The binder covers a mixed surface of strand, helix and loop on a bacterial HicA family toxin, from a type II toxin-antitoxin system. It is a nanobody of 112 residues, numbered sequentially along the chain, as is the target.

Target sequence: MASRKRKDVETALQRKGFVQTDGDHHYYAYHELGSNKKTAIFTKTSHSGSDLDDFLLARMAKQCRLNKRDFMSLIDCPLDQESYERKVLPPKSSP

Starting nanobody: EVQLVESGGGLVQAGGSLRLSCVASGIIDFNNVHAWYRQPPGNERDWVATIADDDTLYADSVKGRFTVSRDNAKNTLYLQMNSLEPEDTATYYCWDDDNKIWGQGTLVTVSS

Predicted complex (target, then binder):
Amino acid sequence: MASRKRKDVETALQRKGFVQTDGDHHYYAYHELGSNKKTAIFTKTSHSGSDLDDFLLARMAKQCRLNKRDFMSLIDCPLDQESYERKVLPPKSSP
Amino acid sequence: EVQLVESGGGLVQAGGSLRLSCVASGIIDFNNVHAWYRQPPGNERDWVATIADDDTLYADSVKGRFTVSRDNAKNTLYLQMNSLEPEDTATYYCWDDDNKIWGQGTLVTVSS
Repeated sequence: MASRKRKDVETALQRKGFVQTDGDHHYYAYHELGSNKKTAIFTKTSHSGSDLDDFLLARMAKQCRLNKRDFMSLIDCPLDQESYERKVLPPKSSP
Repeated sequence: EVQLVESGGGLVQAGGSLRLSCVASGIIDFNNVHAWYRQPPGNERDWVATIADDDTLYADSVKGRFTVSRDNAKNTLYLQMNSLEPEDTATYYCWDDDNKIWGQGTLVTVSS
């Protein structure tokens, strides 16, 4: 069982290219490295409570296109934004 | 496993509306992430809208004009496009993130 402080997770996401959207205050949308363009990827934090429990962290991981282990690596530092982007964004050109 | 087929594209005048459909050949996981992308002529493929569970997100250029939705009983993803502008001209693709597949695309042309 793992938990993290909501504010710490939000801060970590913002270091990794996620930007809080207008409108709904708990949505964080991933913006491409370099261009800063908003992408298809977003995640939502809870309005209530100061902690994110294991269930909420797993849901956020799926939203970020990661398994739980990789999501915790994103939040806890070792997975950097460039490596994250390479893992998760679809190719821009036709396959 | 899953194949995606887009439809509903065509020629429409500026200010008009169009609804695109994307039909999946397999069972769509209700929690799966789906998205619409578009590729304007001579340009890279750009993100348009995402739906994950009941949550949606839109590119700034389409927010307020386009609505993404899903009907899981019909294995169909929709994009309702209103107040169309010539810069919306593109081939529109649906994307299934779980299987990492694209549809084949449907062309939308908006004339002034």

Initially, the binder's CDR2 loop lies against target Y27 and F42, while CDR1 and CDR3 reach K62 and R65. The framework meets the target's K38 to A40 loop and C-terminal tail. All structures and effects here are computed rather than measured, with each variant judged by comparing its predicted interface against that of the working design, the best so far.

## Variant 1: position 50

The first swap is T to D at position 50 in CDR2, where the threonine hydrogen-bonds to the backbone of target A40 and rests against F42. The calculation disfavors it, and the model no longer places the binder reliably. Burying a carboxylate beside an aromatic ring is probably costly.

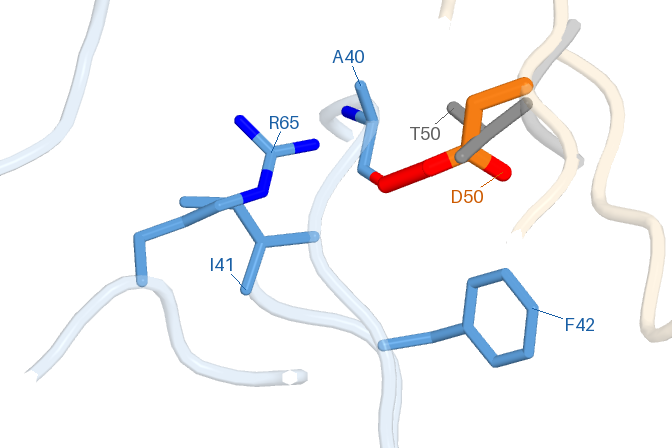
T to D at position 50 near target A40 and F42, with the old side chain gray, the new one orange and target residues blue. The close-ups each come from a single predicted structure, whose polar contacts are dashed; only those that persist from model to model count as bonds in the text.

## Variant 2: position 56

T to L at position 56 replaces a CDR2 residue that only grazes target Y27 and F42. The swap is predicted to be neutral. Leucine makes no lasting contact, suggesting that extra hydrophobic bulk finds little to cover here.

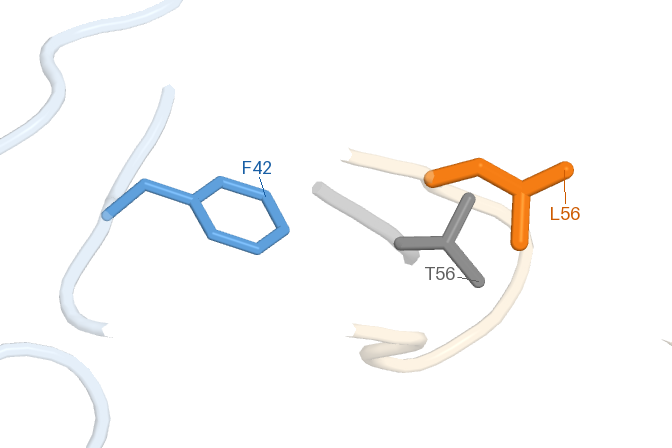
T to L at position 56, shown with target F42.

## Variant 3: positions 50 and 55

This variant combines T to Y at position 50 with D to I at position 55. Binder T50 contacts target A40 and F42, while D55, also in CDR2, hydrogen-bonds to Y27 and lies against Y27 and F42. The pair ranks worse and yields no dependable complex. Two small hydrogen-bonding side chains are replaced at once, so either swap could be responsible.

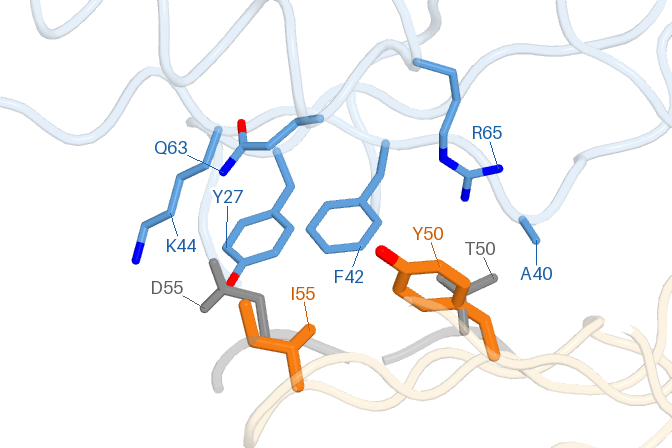
T to Y at position 50 and D to I at position 55, near target Y27, A40 and F42.

## Variant 4: position 57

L to F at position 57 alters a CDR2 side chain that leans on target F42. The ranking is essentially unchanged. The binder shifts, letting the new ring reach Y27, F42, T43, K44 and Q63. Binder D53 gains a salt bridge to target K62 as D29 loses one, and W47 gives up target K38 and T39 for F42. These gains and losses appear to cancel.

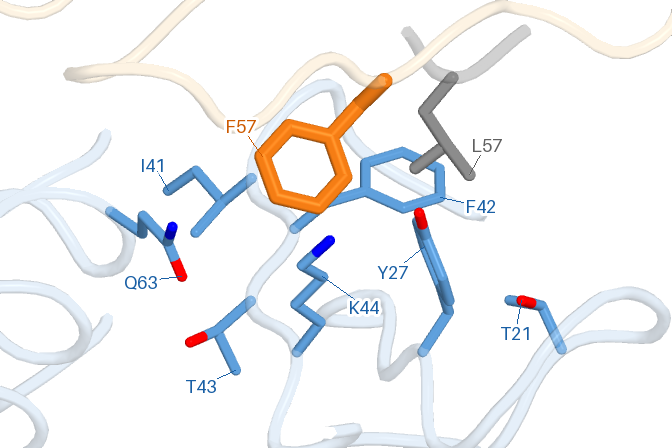
L to F at position 57, with target Y27, F42, T43, K44 and Q63.

## Variant 5: position 57

With L to M at position 57, the same leucine beside target F42 becomes an unbranched, flexible residue. This is expected neither to help nor to hurt. Methionine keeps the F42 contact and seems to be an equivalent substitute.

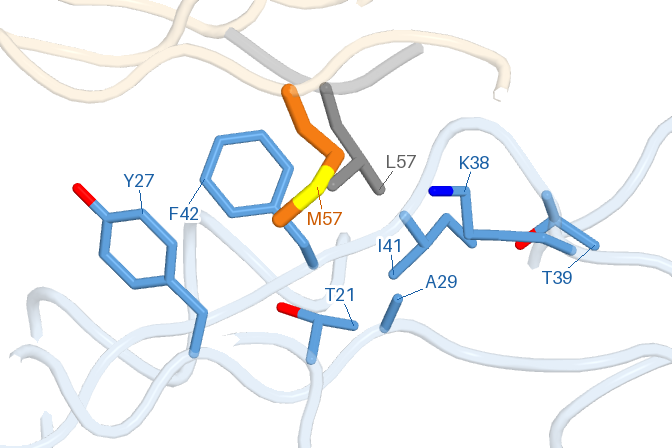
L to M at position 57, near target Y27, K38 and F42.

## Variant 6: position 55

D to L at position 55 replaces the aspartate that hydrogen-bonds to target Y27 and touches F42. The swap is predicted to be deleterious, and the binder's placement becomes uncertain. Leucine is similar in shape but cannot accept a hydrogen bond, which points to the carboxylate as the useful feature.

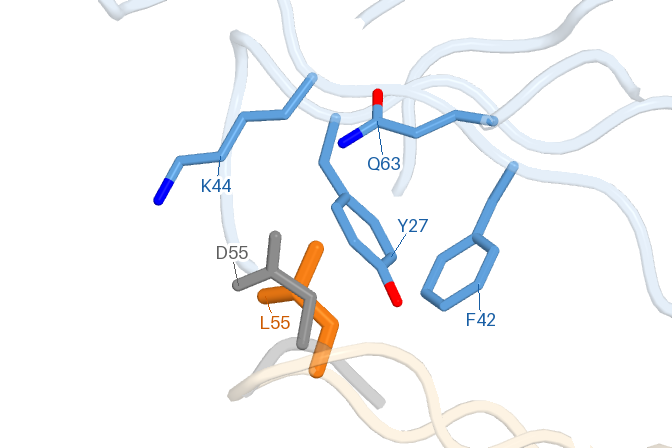
D to L at position 55, beside target Y27, F42 and K44.

## Variant 7: position 55

D to Y at position 55 puts an aromatic residue where the aspartate meets target Y27 and F42. It ranks worse, with no well-defined binding mode. Tyrosine can hydrogen-bond, but its uncharged hydroxyl lies much farther from the backbone and probably cannot stand in for the short acid.

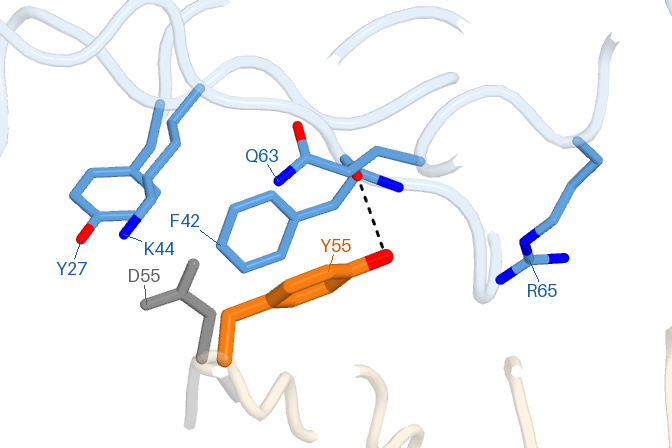
D to Y at position 55, beside target Y27, F42 and K44.

## Variant 8: positions 57 and 58

Here L to S at position 57 accompanies Y to W at position 58. In CDR2, the leucine touches target F42, and the tyrosine's backbone hydrogen-bonds to K38. The calculation favors the pair, which becomes the working design. Both contacts persist, while binder D29, V33 and Y37 lose theirs with target K62, R65 and P90, respectively. The contacts do not explain the gain, and neither swap can be credited alone.

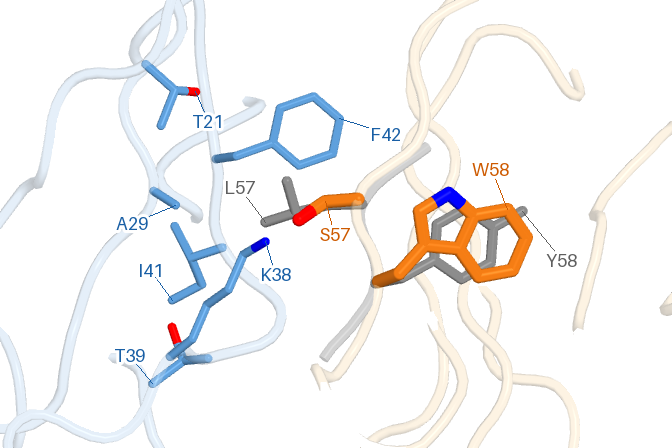
L to S at position 57 and Y to W at position 58, near target K38, T39 and F42.

## Variant 9: positions 50 and 57

T to I at position 50 is paired with S to E at position 57. Both old residues touch target F42, and the threonine also bonds to the A40 backbone. The combination is expected to hurt greatly, and the model cannot settle on a complex. Loss of the threonine hydroxyl, a new charge beside F42, or both may be the cause.

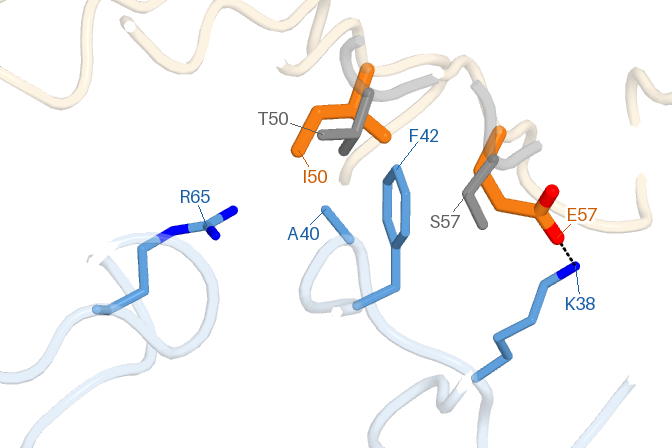
T to I at position 50 and S to E at position 57, near target K38, A40 and F42.

## Variant 10: position 57

S to D at position 57 gives a negative charge to the small residue against target F42. The variant is disfavored. Aspartate keeps that contact and forms a salt bridge with K38, but binder D53 loses a hydrogen bond to target Q63, and D55 loses its packing against Y27. The new ion pair apparently does not repay the disturbance along CDR2.

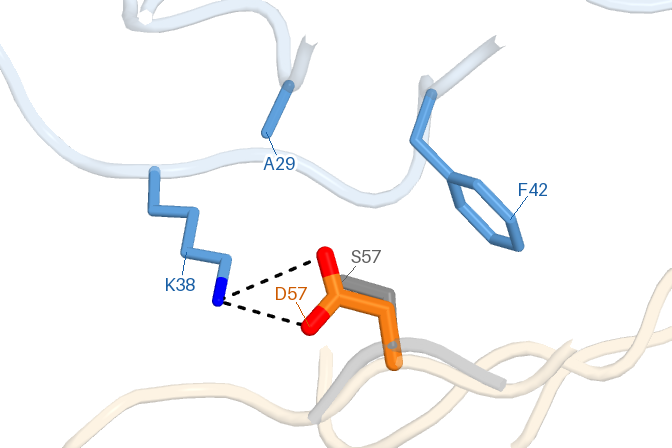
S to D at position 57, with target A29, K38 and F42.

## Variant 11: position 57

S to V at position 57 makes the residue adjoining target F42 nonpolar. It ranks far worse, leaving no trustworthy placement. Size alone is an unlikely reason, since leucine, methionine and phenylalanine were accommodated earlier. Valine's branching next to the backbone may suit the loop poorly, or the neighboring binder W58 may have changed what fits.

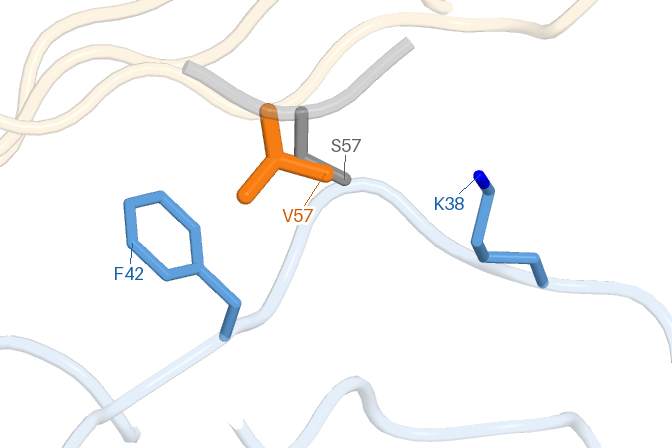
S to V at position 57, with target K38 and F42.

## Variant 12: position 33

V to P at position 33 changes a CDR1 residue that by now only brushes target K62, Q63 and R65. The swap is predicted to be beneficial and joins the working design. Proline settles against K62 and R65, binder D53 gains a salt bridge to target R59, and framework contacts with P90 and K92 return. Binder N32 loses a hydrogen bond to target K62, and D55 its packing on Y27. The rigid ring may steady CDR1 against the aliphatic stems of the two basic side chains.

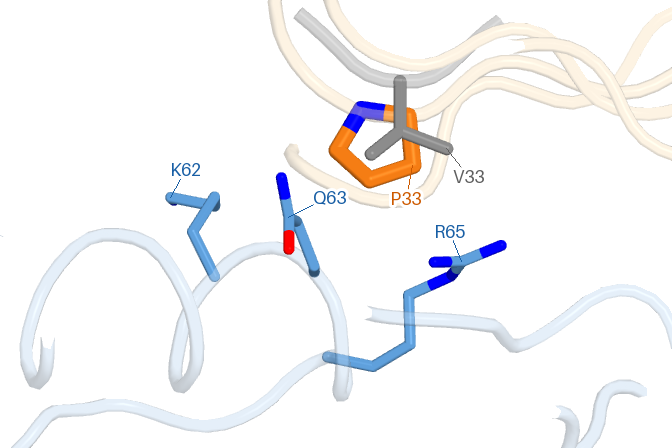
V to P at position 33, facing target K62, Q63 and R65.

## Variant 13: position 53

D to Y at position 53 replaces the CDR2 aspartate paired with target R59. This is expected to hurt. Tyrosine lies against R59 and Q63, but that packing seems a poor exchange for charge complementarity with the basic helix.

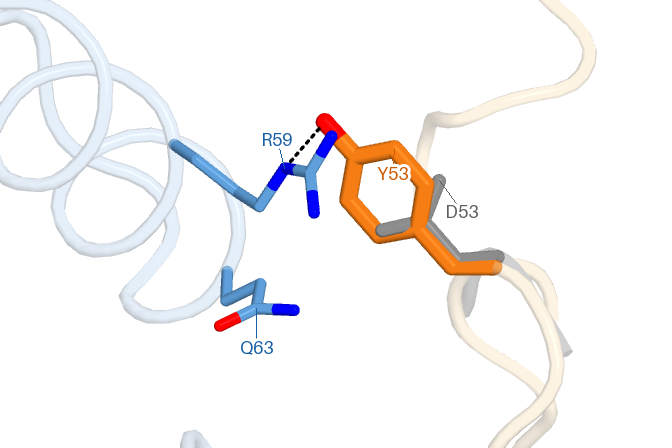
D to Y at position 53, with target R59 and Q63.

## Variant 14: position 52

A to W at position 52 enlarges a CDR2 residue that scarcely reaches target F42. The variant ranks better and is adopted as the working design. Tryptophan hydrogen-bonds to the F42 backbone and spreads over F42, T43, K44 and Q63. Binder N31 also gains a backbone hydrogen bond to target R59, and D55 again lies against Y27. The indole probably fills vacant space between strand and helix while satisfying a backbone polar group.

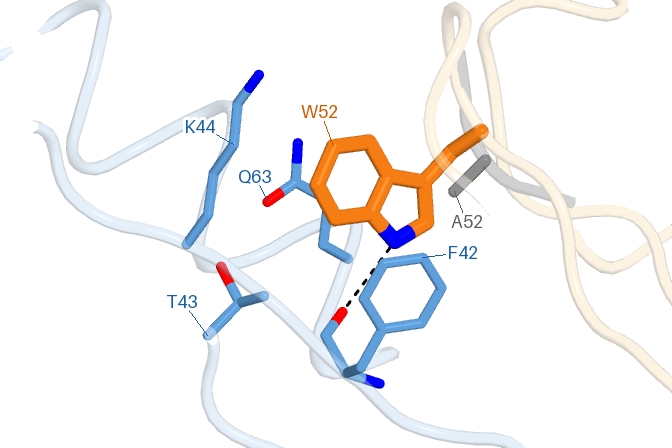
A to W at position 52, with target F42, T43, K44 and Q63.

## Variant 15: positions 33 and 56

P to Y at position 33 comes with T to L at position 56. The proline sits against target K62 and R65, whereas the threonine makes only glancing contact with F42. The pair is predicted to be strongly deleterious, and no convincing complex emerges. Since L56 was neutral in an earlier background, suspicion falls on the tyrosine, which may crowd the site or loosen CDR1, though it is not tested alone.

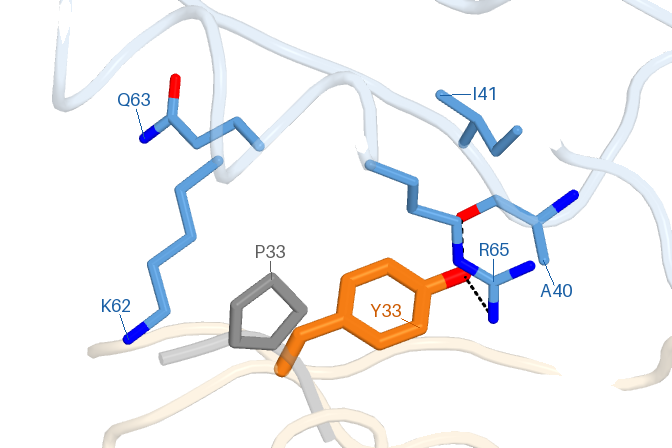
P to Y at position 33, near target K62, Q63 and R65.

## Variant 16: positions 52 and 58

W to I at position 52 is combined with W to Y at position 58. Binder W52 bonds to the target F42 backbone and covers F42 to K44 and Q63, while W58 bonds through its own backbone to K38. The calculation disfavors this variant. Y58 keeps its bond, but I52 retains only packing on F42 and Q63. Binder N32 and D98 also lose polar links to target R59 and K62, respectively. The reduced reach at position 52 is the likelier cause, although the swaps are not separated.

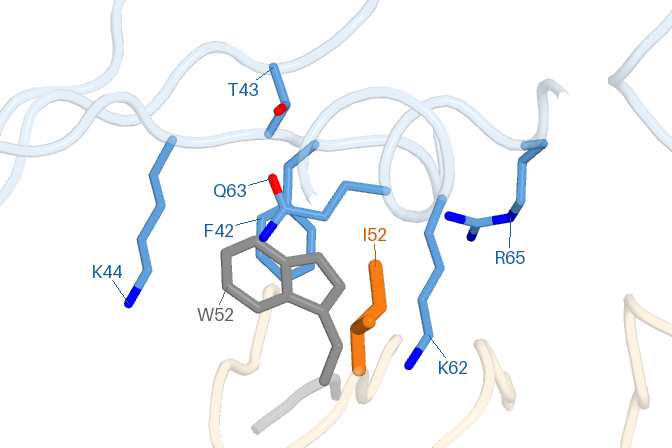
W to I at position 52, with target F42, T43, K44 and Q63.

## Variant 17: position 55

D to P at position 55 replaces an aspartate that now forms a salt bridge with target K44 besides its Y27 and F42 contacts. The result ranks far worse. Proline keeps only packing on Y27. Binder N31 and N32 lose their bonds to target R59, despite new contacts with K62 and K38 elsewhere. As with the other swaps here, losing the carboxylate probably matters, and proline may also distort the turn.

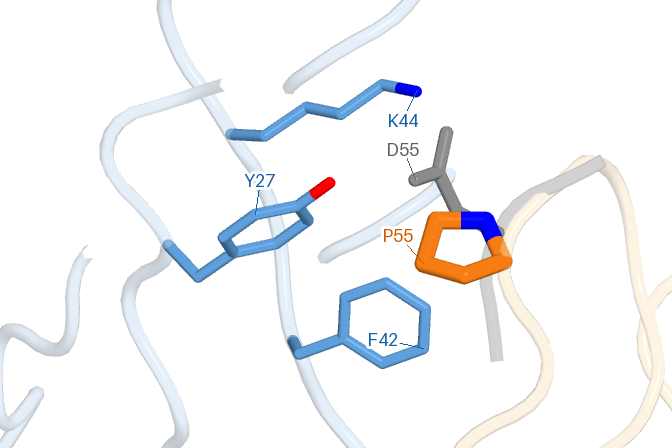
D to P at position 55, with target Y27, F42 and K44.

## Variant 18: position 31

N to S at position 31 shortens a CDR1 residue whose backbone hydrogen-bonds to target R59. The predicted effect is neutral, so the working design stands. Serine hardly reaches R59, binder N32 loses contacts with target R59 and K62, and D98 loses its K62 salt bridge. These links may be individually dispensable.

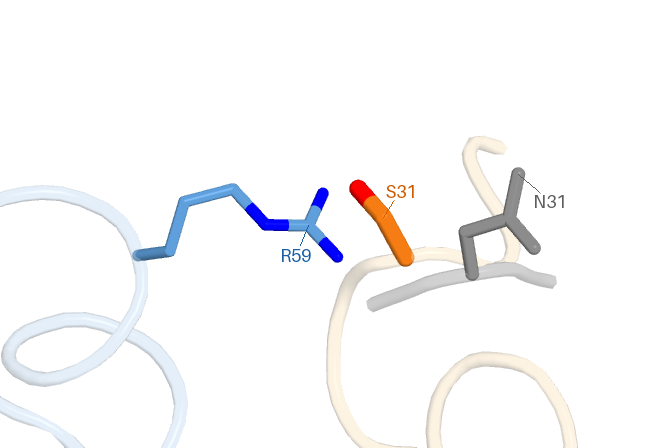
N to S at position 31, with target R59.

## What the target wants

The best design overall is variant 14, which carries P33, W52, S57 and W58. It ranks far better than the start and has a confidently predicted interface.

Final nanobody: EVQLVESGGGLVQAGGSLRLSCVASGIIDFNNPHAWYRQPPGNERDWVATIWDDDTSWADSVKGRFTVSRDNAKNTLYLQMNSLEPEDTATYYCWDDDNKIWGQGTLVTVSS

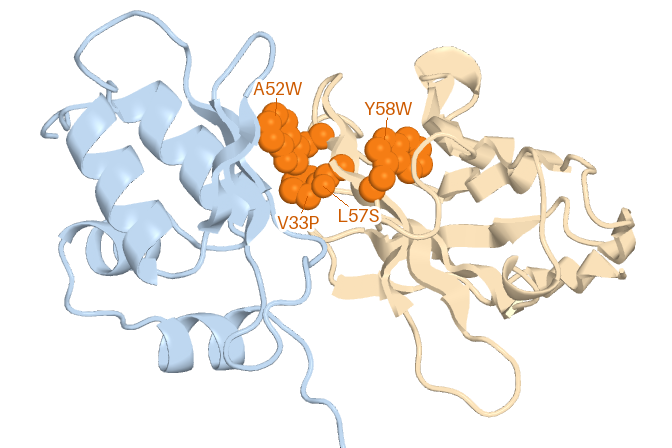
The final complex, with the target pale blue, the binder pale orange and side chains that differ from the start as orange spheres.

The predictions favor a CDR2 fitted closely around target F42. That means a small hydroxyl-bearing residue at binder position 50 for the A40 backbone, tryptophan at 52 to span strand and helix, and aspartate at 55 for Y27 and K44. Serine at 57 and tryptophan at 58 are favored as a pair, with binder W47 covering the target's K38 to A40 loop.

On the basic side of the site, the calculation favors compact proline at binder position 33 and aspartate at 53, opposite target R59. Binder D97 and D98 in CDR3 pair with target R65 and K62, though neither is varied. Positions 31 and 56 each tolerate the one swap tried alone.

The predictions argue against replacing D53 or D55 with nonpolar or aromatic residues, placing an acid at 50 or 57, using valine at 57, and probably adding bulk at 33. Added bulk is rewarded most clearly at position 52, where it brings both broad packing and a hydrogen bond to the target's backbone.